Q: The target is an acetyltransferase from Actinomycetes, possibly a single domain of it, and the design is an 82-residue minibinder.

Target sequence: MWTINPVPVTDPAAQAILRAYLDDVASRYYGRPATVAELDTAMADDPSDDLVPPTGLFLLARSHDGVTGCVGIRVLDVTTAELTRMFVLPGARGRGGGDQLLRAAETAAQALGRERMRLDTRHDLVEARGLYAKHGYREIEAPEQRLYADHWFEKRLALGRQV

Starting design: MSELEKAKELALKLLEALKKNGTVDVDEVLSPEEKKIYEEFLKKHADEIAQIENPYRRARAFILYLHYKTGDERFDSFFNLD

Here is the predicted structure of the unmutated complex.
Amino acid sequence: MWTINPVPVTDPAAQAILRAYLDDVASRYYGRPATVAELDTAMADDPSDDLVPPTGLFLLARSHDGVTGCVGIRVLDVTTAELTRMFVLPGARGRGGGDQLLRAAETAAQALGRERMRLDTRHDLVEARGLYAKHGYREIEAPEQRLYADHWFEKRLALGRQV
Amino acid sequence: MSELEKAKELALKLLEALKKNGTVDVDEVLSPEEKKIYEEFLKKHADEIAQIENPYRRARAFILYLHYKTGDERFDSFFNLD
């Protein structure tokens, strides 16, 4: 079972997994391993500074063996949050961790007062599409052009556990 | 005890109620004196949360805020209530 907690994006463990996330994204885009210089540039060009209350939140997952994954929530407007930075380390996959991270992200968005969650995925992440469908996300037309954003999903969030 | 430590203990009290009951009512859990501390803390340190009209949503935001600000492991269950 994983323990999922908010952490500042400046935390060394947060920085390490955010770098691993960007490495995965960039390396798939290039069709080859990203270089150190490319990752340094990507980290600088796609900062996570806004993943802090009230504009967002960054969540880190751990098992007894260490960090296993992360997810971020970014506030888009008064009703909508965006799920971003969803990542499970390769050695931690296949154990329901994505379900735990998605539920935690929804809890965070609800606690931030958002009643809608939006996200995008790459076309090659078939398991991610299954995860989102299982949790009640519906595919929508792309609201904008975005690098790596092949599919867009949206879900209305319950107004708390009372409903 | 500091303002932050007082607020942390109130957030933990609300979290315990939320965990036990699946919901939380601030007026049932906090004494009038505790509720005043809670409201004053939000107004001073997290006014955007203080402006949330729904008391249940405001309490959840308060718990999340103290979880983030303090990193106290006693908050670990907040994301395991579902």

How does the binder sit?

A: All structures and outcomes here are computed rather than measured, so they may be mistaken. The binder mainly uses its fourth and fifth helices. Its Leu64, Tyr68, Phe78 and Phe79 cover a largely nonpolar target surface that includes Pro6, Leu57, Thr107 and Ala111. Its His67 and Asp76 hydrogen-bond to target Asn5, while its Tyr56 and Arg57 lie against the target's C-terminal tail. Each variant is compared with the best design so far, called the template.

Q: What do G22E and Y56N do together?

A: The variant comes out about level in the prediction, so the template stays. At binder loop position 22, glutamate only grazes target Arg161, as glycine does. In helix 4, Tyr56 rests against target Gly160, whereas Asn56 has no lasting partner. That ring contact appears dispensable.

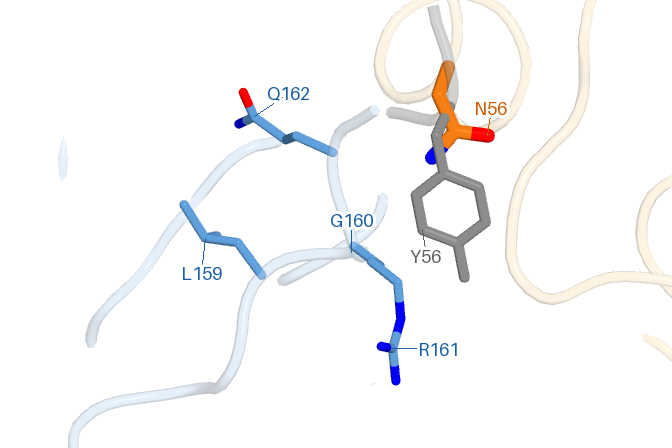
Y56N, with the old side chain in gray, the new one in orange, and target Leu159, Gly160, Arg161 and Gln162 in blue. Each close-up shows one of several predicted models, with close polar atoms joined by dashes; the text counts only contacts that most of the models share.

Q: What about R57G with Y68R?

A: This pair falls far behind in the prediction and is dropped. In the template's helix 4, Arg57 meets target Leu159, and Tyr68 lies among target Pro6, Pro8, Val52, Pro53 and Leu57. The variant cannot be placed reliably on the target. Putting a charge on that nonpolar patch could be costly, as could removing the side chain at 57.

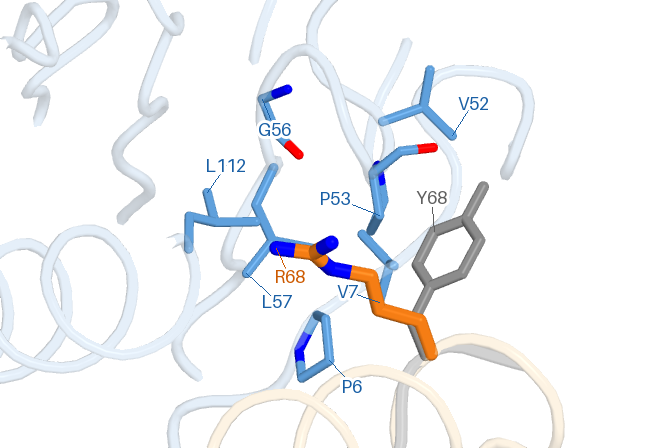
Y68R laid onto the earlier design's pose, with target residues including Pro6, Val52, Pro53 and Leu57.

Q: And D82N?

A: The prediction is essentially a tie, leaving the template unchanged. Neither aspartate nor asparagine at the binder's C-terminus keeps contact with the target, so this side chain's charge seems to matter little.

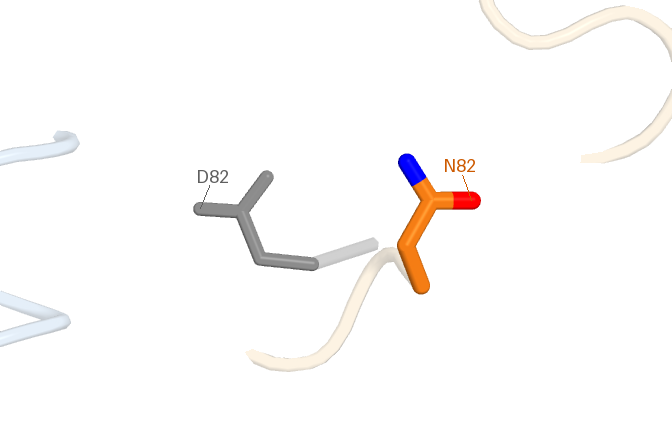
D82N, with the old binder laid onto the new pose and no target residue near enough to draw.

Q: How do L18Y and H67Y fare?

A: They come out ahead in the prediction, and both enter the template. Binder position 18, in helix 1, has no stable target contact before or after. In helix 4, Tyr67 lies against target Asn5 and Pro6 as histidine does, but without the hydrogen bond to Asn5. A larger ring may cover that surface better, though neither edit can be credited alone.

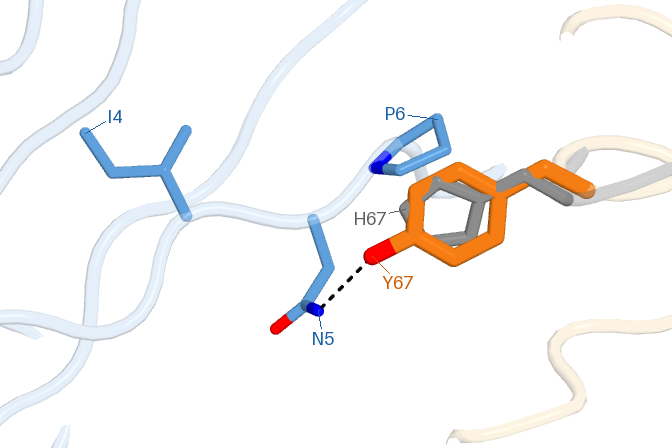
H67Y beside target Ile4, Asn5 and Pro6.

Q: What happens with F78R?

A: It lands far behind in the prediction, so Phe78 stays. That helix 5 ring sits on target Thr107 and Ala111, and with arginine no dependable binding arrangement emerges. The methyl groups of these target residues probably suit a nonpolar ring much better than a charged group that needs water or a polar partner.

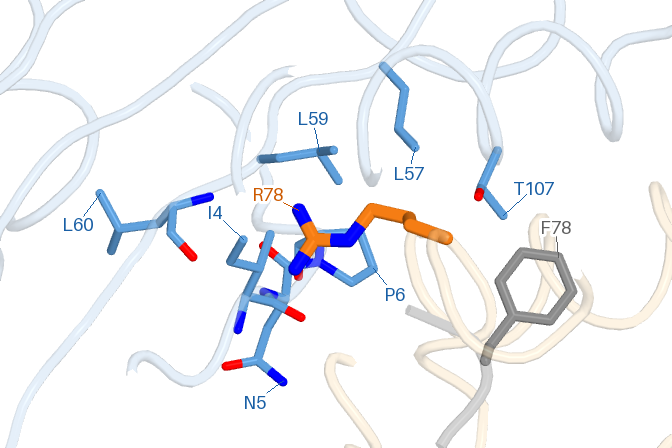
F78R laid onto the earlier design's pose, with target residues including Pro6, Leu57, Leu59 and Thr107.

Q: And F79E, next door?

A: In the prediction it trails by a wide margin and is discarded. The binder's Phe79 reaches among target Pro6, Leu59, Ala104, Thr107 and Ala108, while the glutamate variant has no trustworthy placement. Burying a carboxylate there would likely strip away its water with little in return.

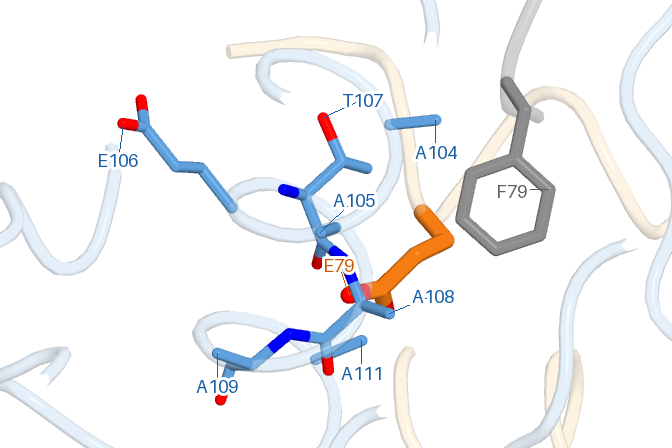
F79E laid onto the earlier design's pose, with target residues including Ala104, Thr107, Ala108 and Ala111.

Q: What comes of Y56F with Y67H?

A: The variant comes out behind in the prediction, so both tyrosines remain. Either ring at binder position 56 touches target Gln162. His67 regains the hydrogen bond to target Asn5 and still meets Pro6, but loses tyrosine's close fit against Asn5. Together with the earlier H67Y variant, this suggests that coverage matters more here than that bond, although both comparisons include another edit.

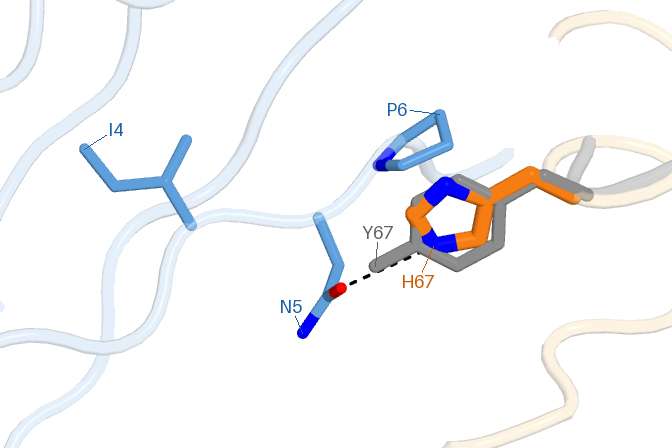
Y67H beside target Ile4, Asn5 and Pro6.

Q: How about N21Q and E48V?

A: The prediction puts them behind the template, and neither is kept. Binder position 21, in helix 1, brushes target Arg161 either way, and position 48, in helix 3, stays against target Pro54. These unchanged contacts do not explain the loss.

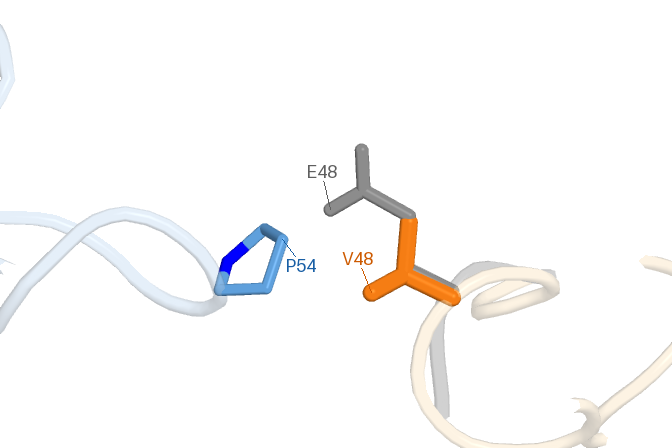
E48V beside target Pro54.

Q: What if A61G is combined with D82N?

A: That variant moves ahead in the prediction and becomes the template. In helix 4, Ala61 only skims target Ala111, whereas Gly61 forms a backbone-to-backbone hydrogen bond with it. Binder position 82 still has no regular partner. Since D82N alone makes little difference on the starting design, A61G is the likelier cause. Glycine usually destabilizes a helix, but losing the methyl group may let the backbones approach more closely.

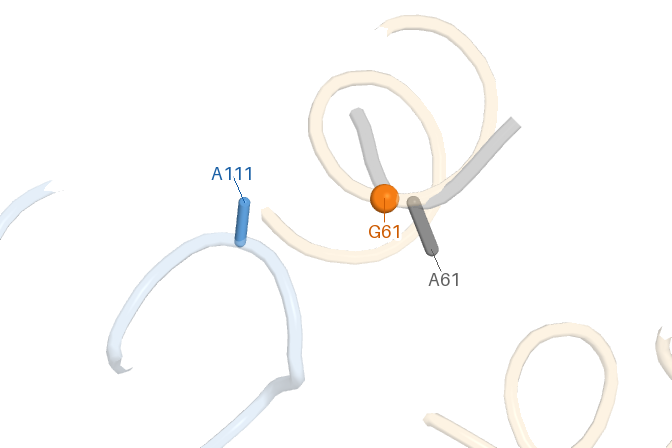
A61G beside target Ala111.

Q: What does F79A do?

A: It comes out far behind in the prediction, and Phe79 is retained. Alanine lacks the ring that spans from target Pro6 and Leu59 to the helix carrying Ala104 and Ala108, and the binder's position becomes uncertain. As both alanine and glutamate fare so poorly, the site seems to need bulk as well as nonpolar character.

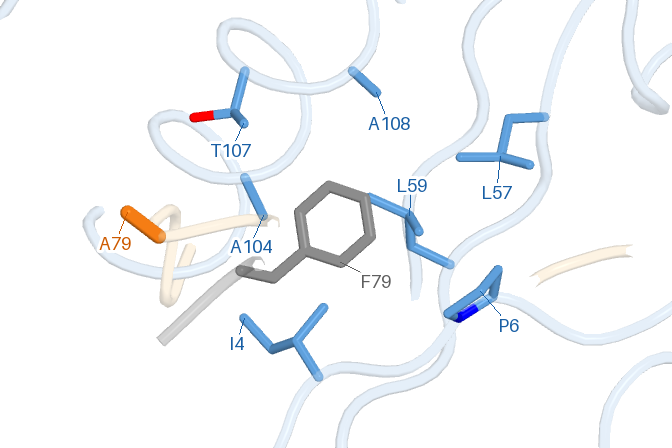
F79A laid onto the earlier design's pose, with target residues including Pro6, Leu59, Ala104 and Ala108.

Q: And Y56E?

A: This edit pulls ahead in the prediction and is carried forward. The template's Tyr56 leans on target Val163, while Glu56 holds no persistent contact. Elsewhere, binder Tyr18 settles against target Arg161, and binder Arg57 hydrogen-bonds to the backbone of target Ala158. The binder's Asn21 and Thr23 lose their contacts with Arg161. The earlier variant containing Y56N also removes the ring, without a gain, so the negative charge may help, perhaps by influencing how the arginine-bearing tail lies.

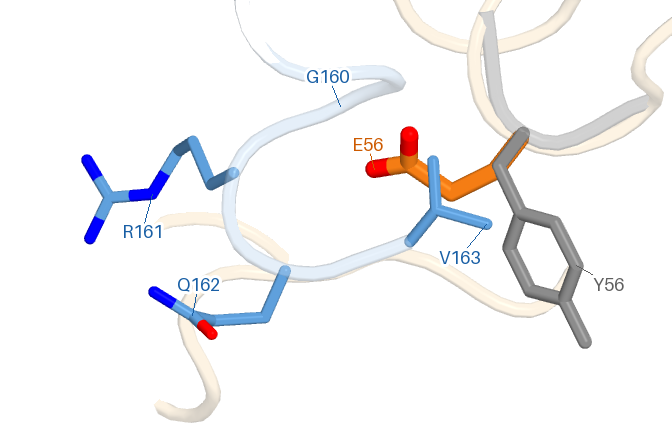
Y56E with target Gly160, Arg161, Gln162 and Val163.

Q: Where does D27N land?

A: About even in the prediction, so it is not adopted. Neither the acid nor the amide at this binder loop position engages the target consistently, which fits the lack of change.

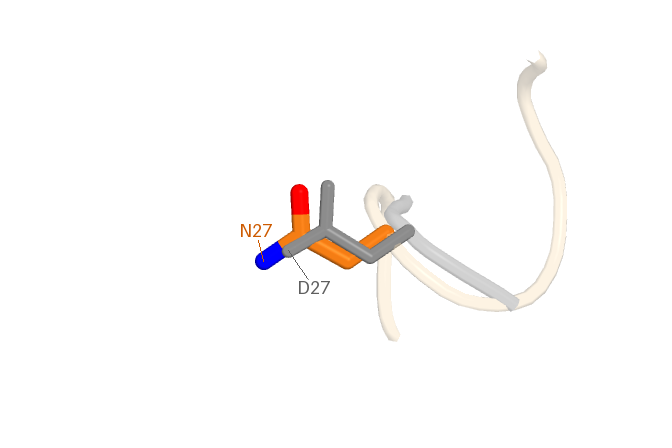
D27N, with no target residue close enough to show.

Q: What about I52K with N80Y?

A: Together they drop far behind in the prediction and are set aside. Both lie in binder loops. Ile52 touches target Leu112 and Gly113, but Lys52 keeps only Gly113. Asn80 has just glancing contacts, whereas Tyr80 lies against target Trp2 and Thr3 and hydrogen-bonds to the backbone from Trp2 to Ile4. Meanwhile, binder Tyr18, Glu48 and Gly61 lose their respective contacts with target Arg161, Pro54 and Ala111. A local gain may come at the expense of the overall fit, though either edit could be responsible.

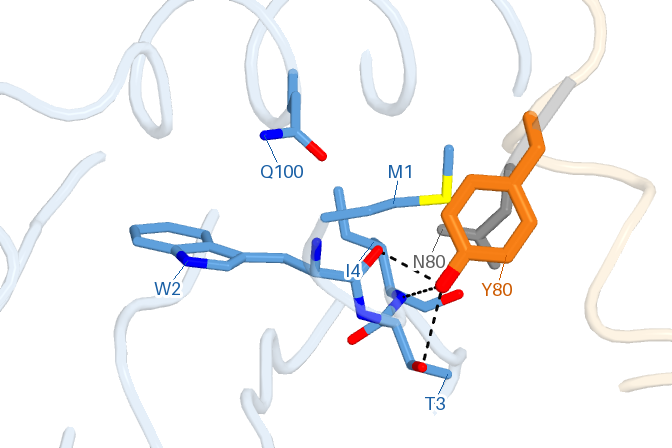
N80Y with target Met1, Trp2, Thr3, Ile4 and Gln100.

Q: And N80Q by itself?

A: It draws roughly level in the prediction, and the template keeps Asn80. Light contact with target Trp2, Thr3, Ile4 and Gln100 gives way to light contact with Met1. Binder Leu64 picks up target Ala108 and binder Tyr68 picks up target Pro6, with no evident benefit.

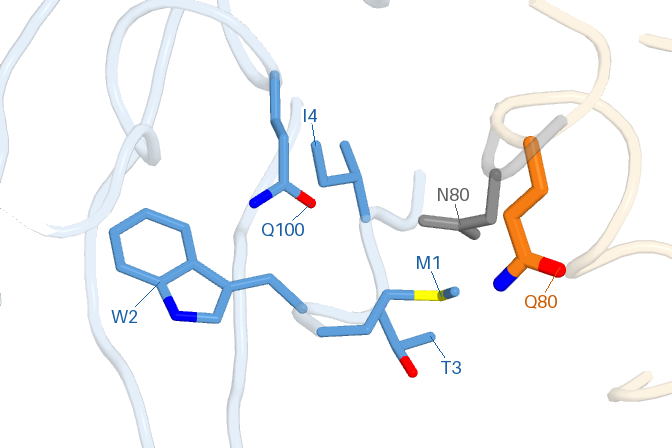
N80Q with target Met1, Trp2, Thr3, Ile4 and Gln100.

Q: How does K69E compare?

A: It comes out ahead in the prediction and joins the template. Neither residue at this helix 4 position has a sustained target contact. Elsewhere, binder Tyr18 gains a backbone hydrogen bond to target Arg161, binder Arg57 trades its bond to target Ala158 for one to Gln110, and binder Phe79 reaches target Leu57. Binder Ile52 and Tyr68 lose touch with target Leu112 and Pro8, respectively. The charge reversal may act indirectly, but the contacts do not show how.

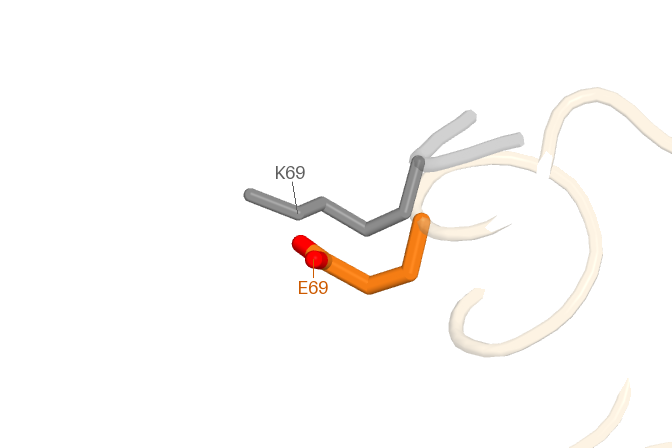
K69E, with no target residue near enough to appear.

Q: What do N54H and R57K do?

A: The prediction leaves them far behind, so the template stands. In a binder loop, His54 sits more fully against target Leu159 than asparagine does. Binder Arg57 contacts target Gln110, Gly113, Glu115 and Leu159, with hydrogen bonds to Gln110 and the Leu157 backbone, but Lys57 retains only Leu159. Binder Phe79 also loses target Leu57, and binder Asn80 loses target Thr3. Lysine keeps the charge, so arginine's broad, hydrogen-bonding guanidinium group may be what is missed, although N54H could contribute.

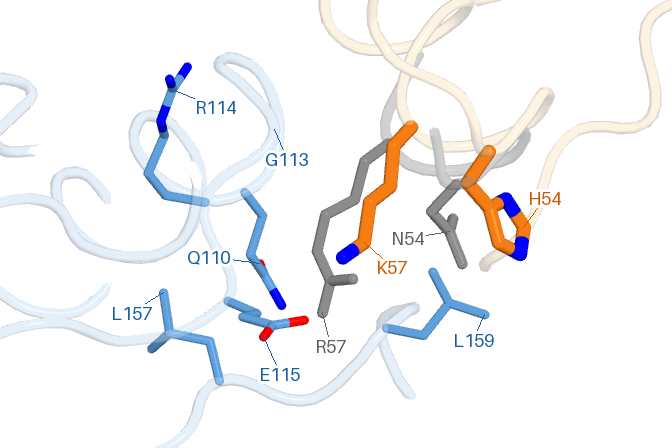
R57K and N54H with target residues including Gln110, Glu115, Leu157 and Leu159.

Q: Which design is best overall?

A: The template carrying L18Y, Y56E, A61G, H67Y, K69E and D82N. It comes out far ahead of the start in the prediction, with a confidently modelled interface.

Final design: MSELEKAKELALKLLEAYKKNGTVDVDEVLSPEEKKIYEEFLKKHADEIAQIENPERRARGFILYLYYETGDERFDSFFNLN

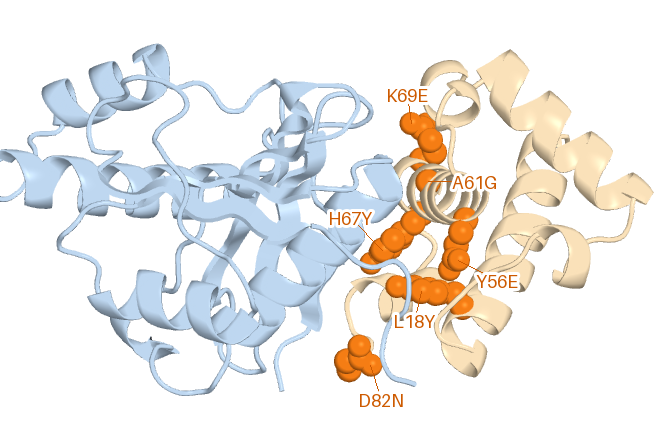
The whole final complex, with the target in pale blue, the binder in pale orange, and side chains that differ from the start as orange spheres.

Q: What does this target want from a binder?

A: The predictions favor a nonpolar, largely aromatic face on helices 4 and 5. The clearest cases are binder Phe78, over target Thr107 and Ala111, and binder Phe79, in the patch around target Pro6, Leu59 and Ala108. The binder's Leu64, Tyr67 and Tyr68 extend that face, and in the final model its Tyr67 and Asp76 both hydrogen-bond to target Asn5.

They also appear to favor arginine at binder position 57, bridging the target's helix and tail, and glycine at 61, close against target Ala111. Binder Tyr18 ends up against target Arg161. Glutamates at binder positions 56 and 69 improve predicted binding without lasting contacts of their own.

They argue against charge at binder positions 78 and 79, and against shrinking 79. Less certainly, because those edits come in pairs, they discourage replacing the binder's Glu48, Ile52, Arg57 or Tyr68, or placing a bulky ring at 80.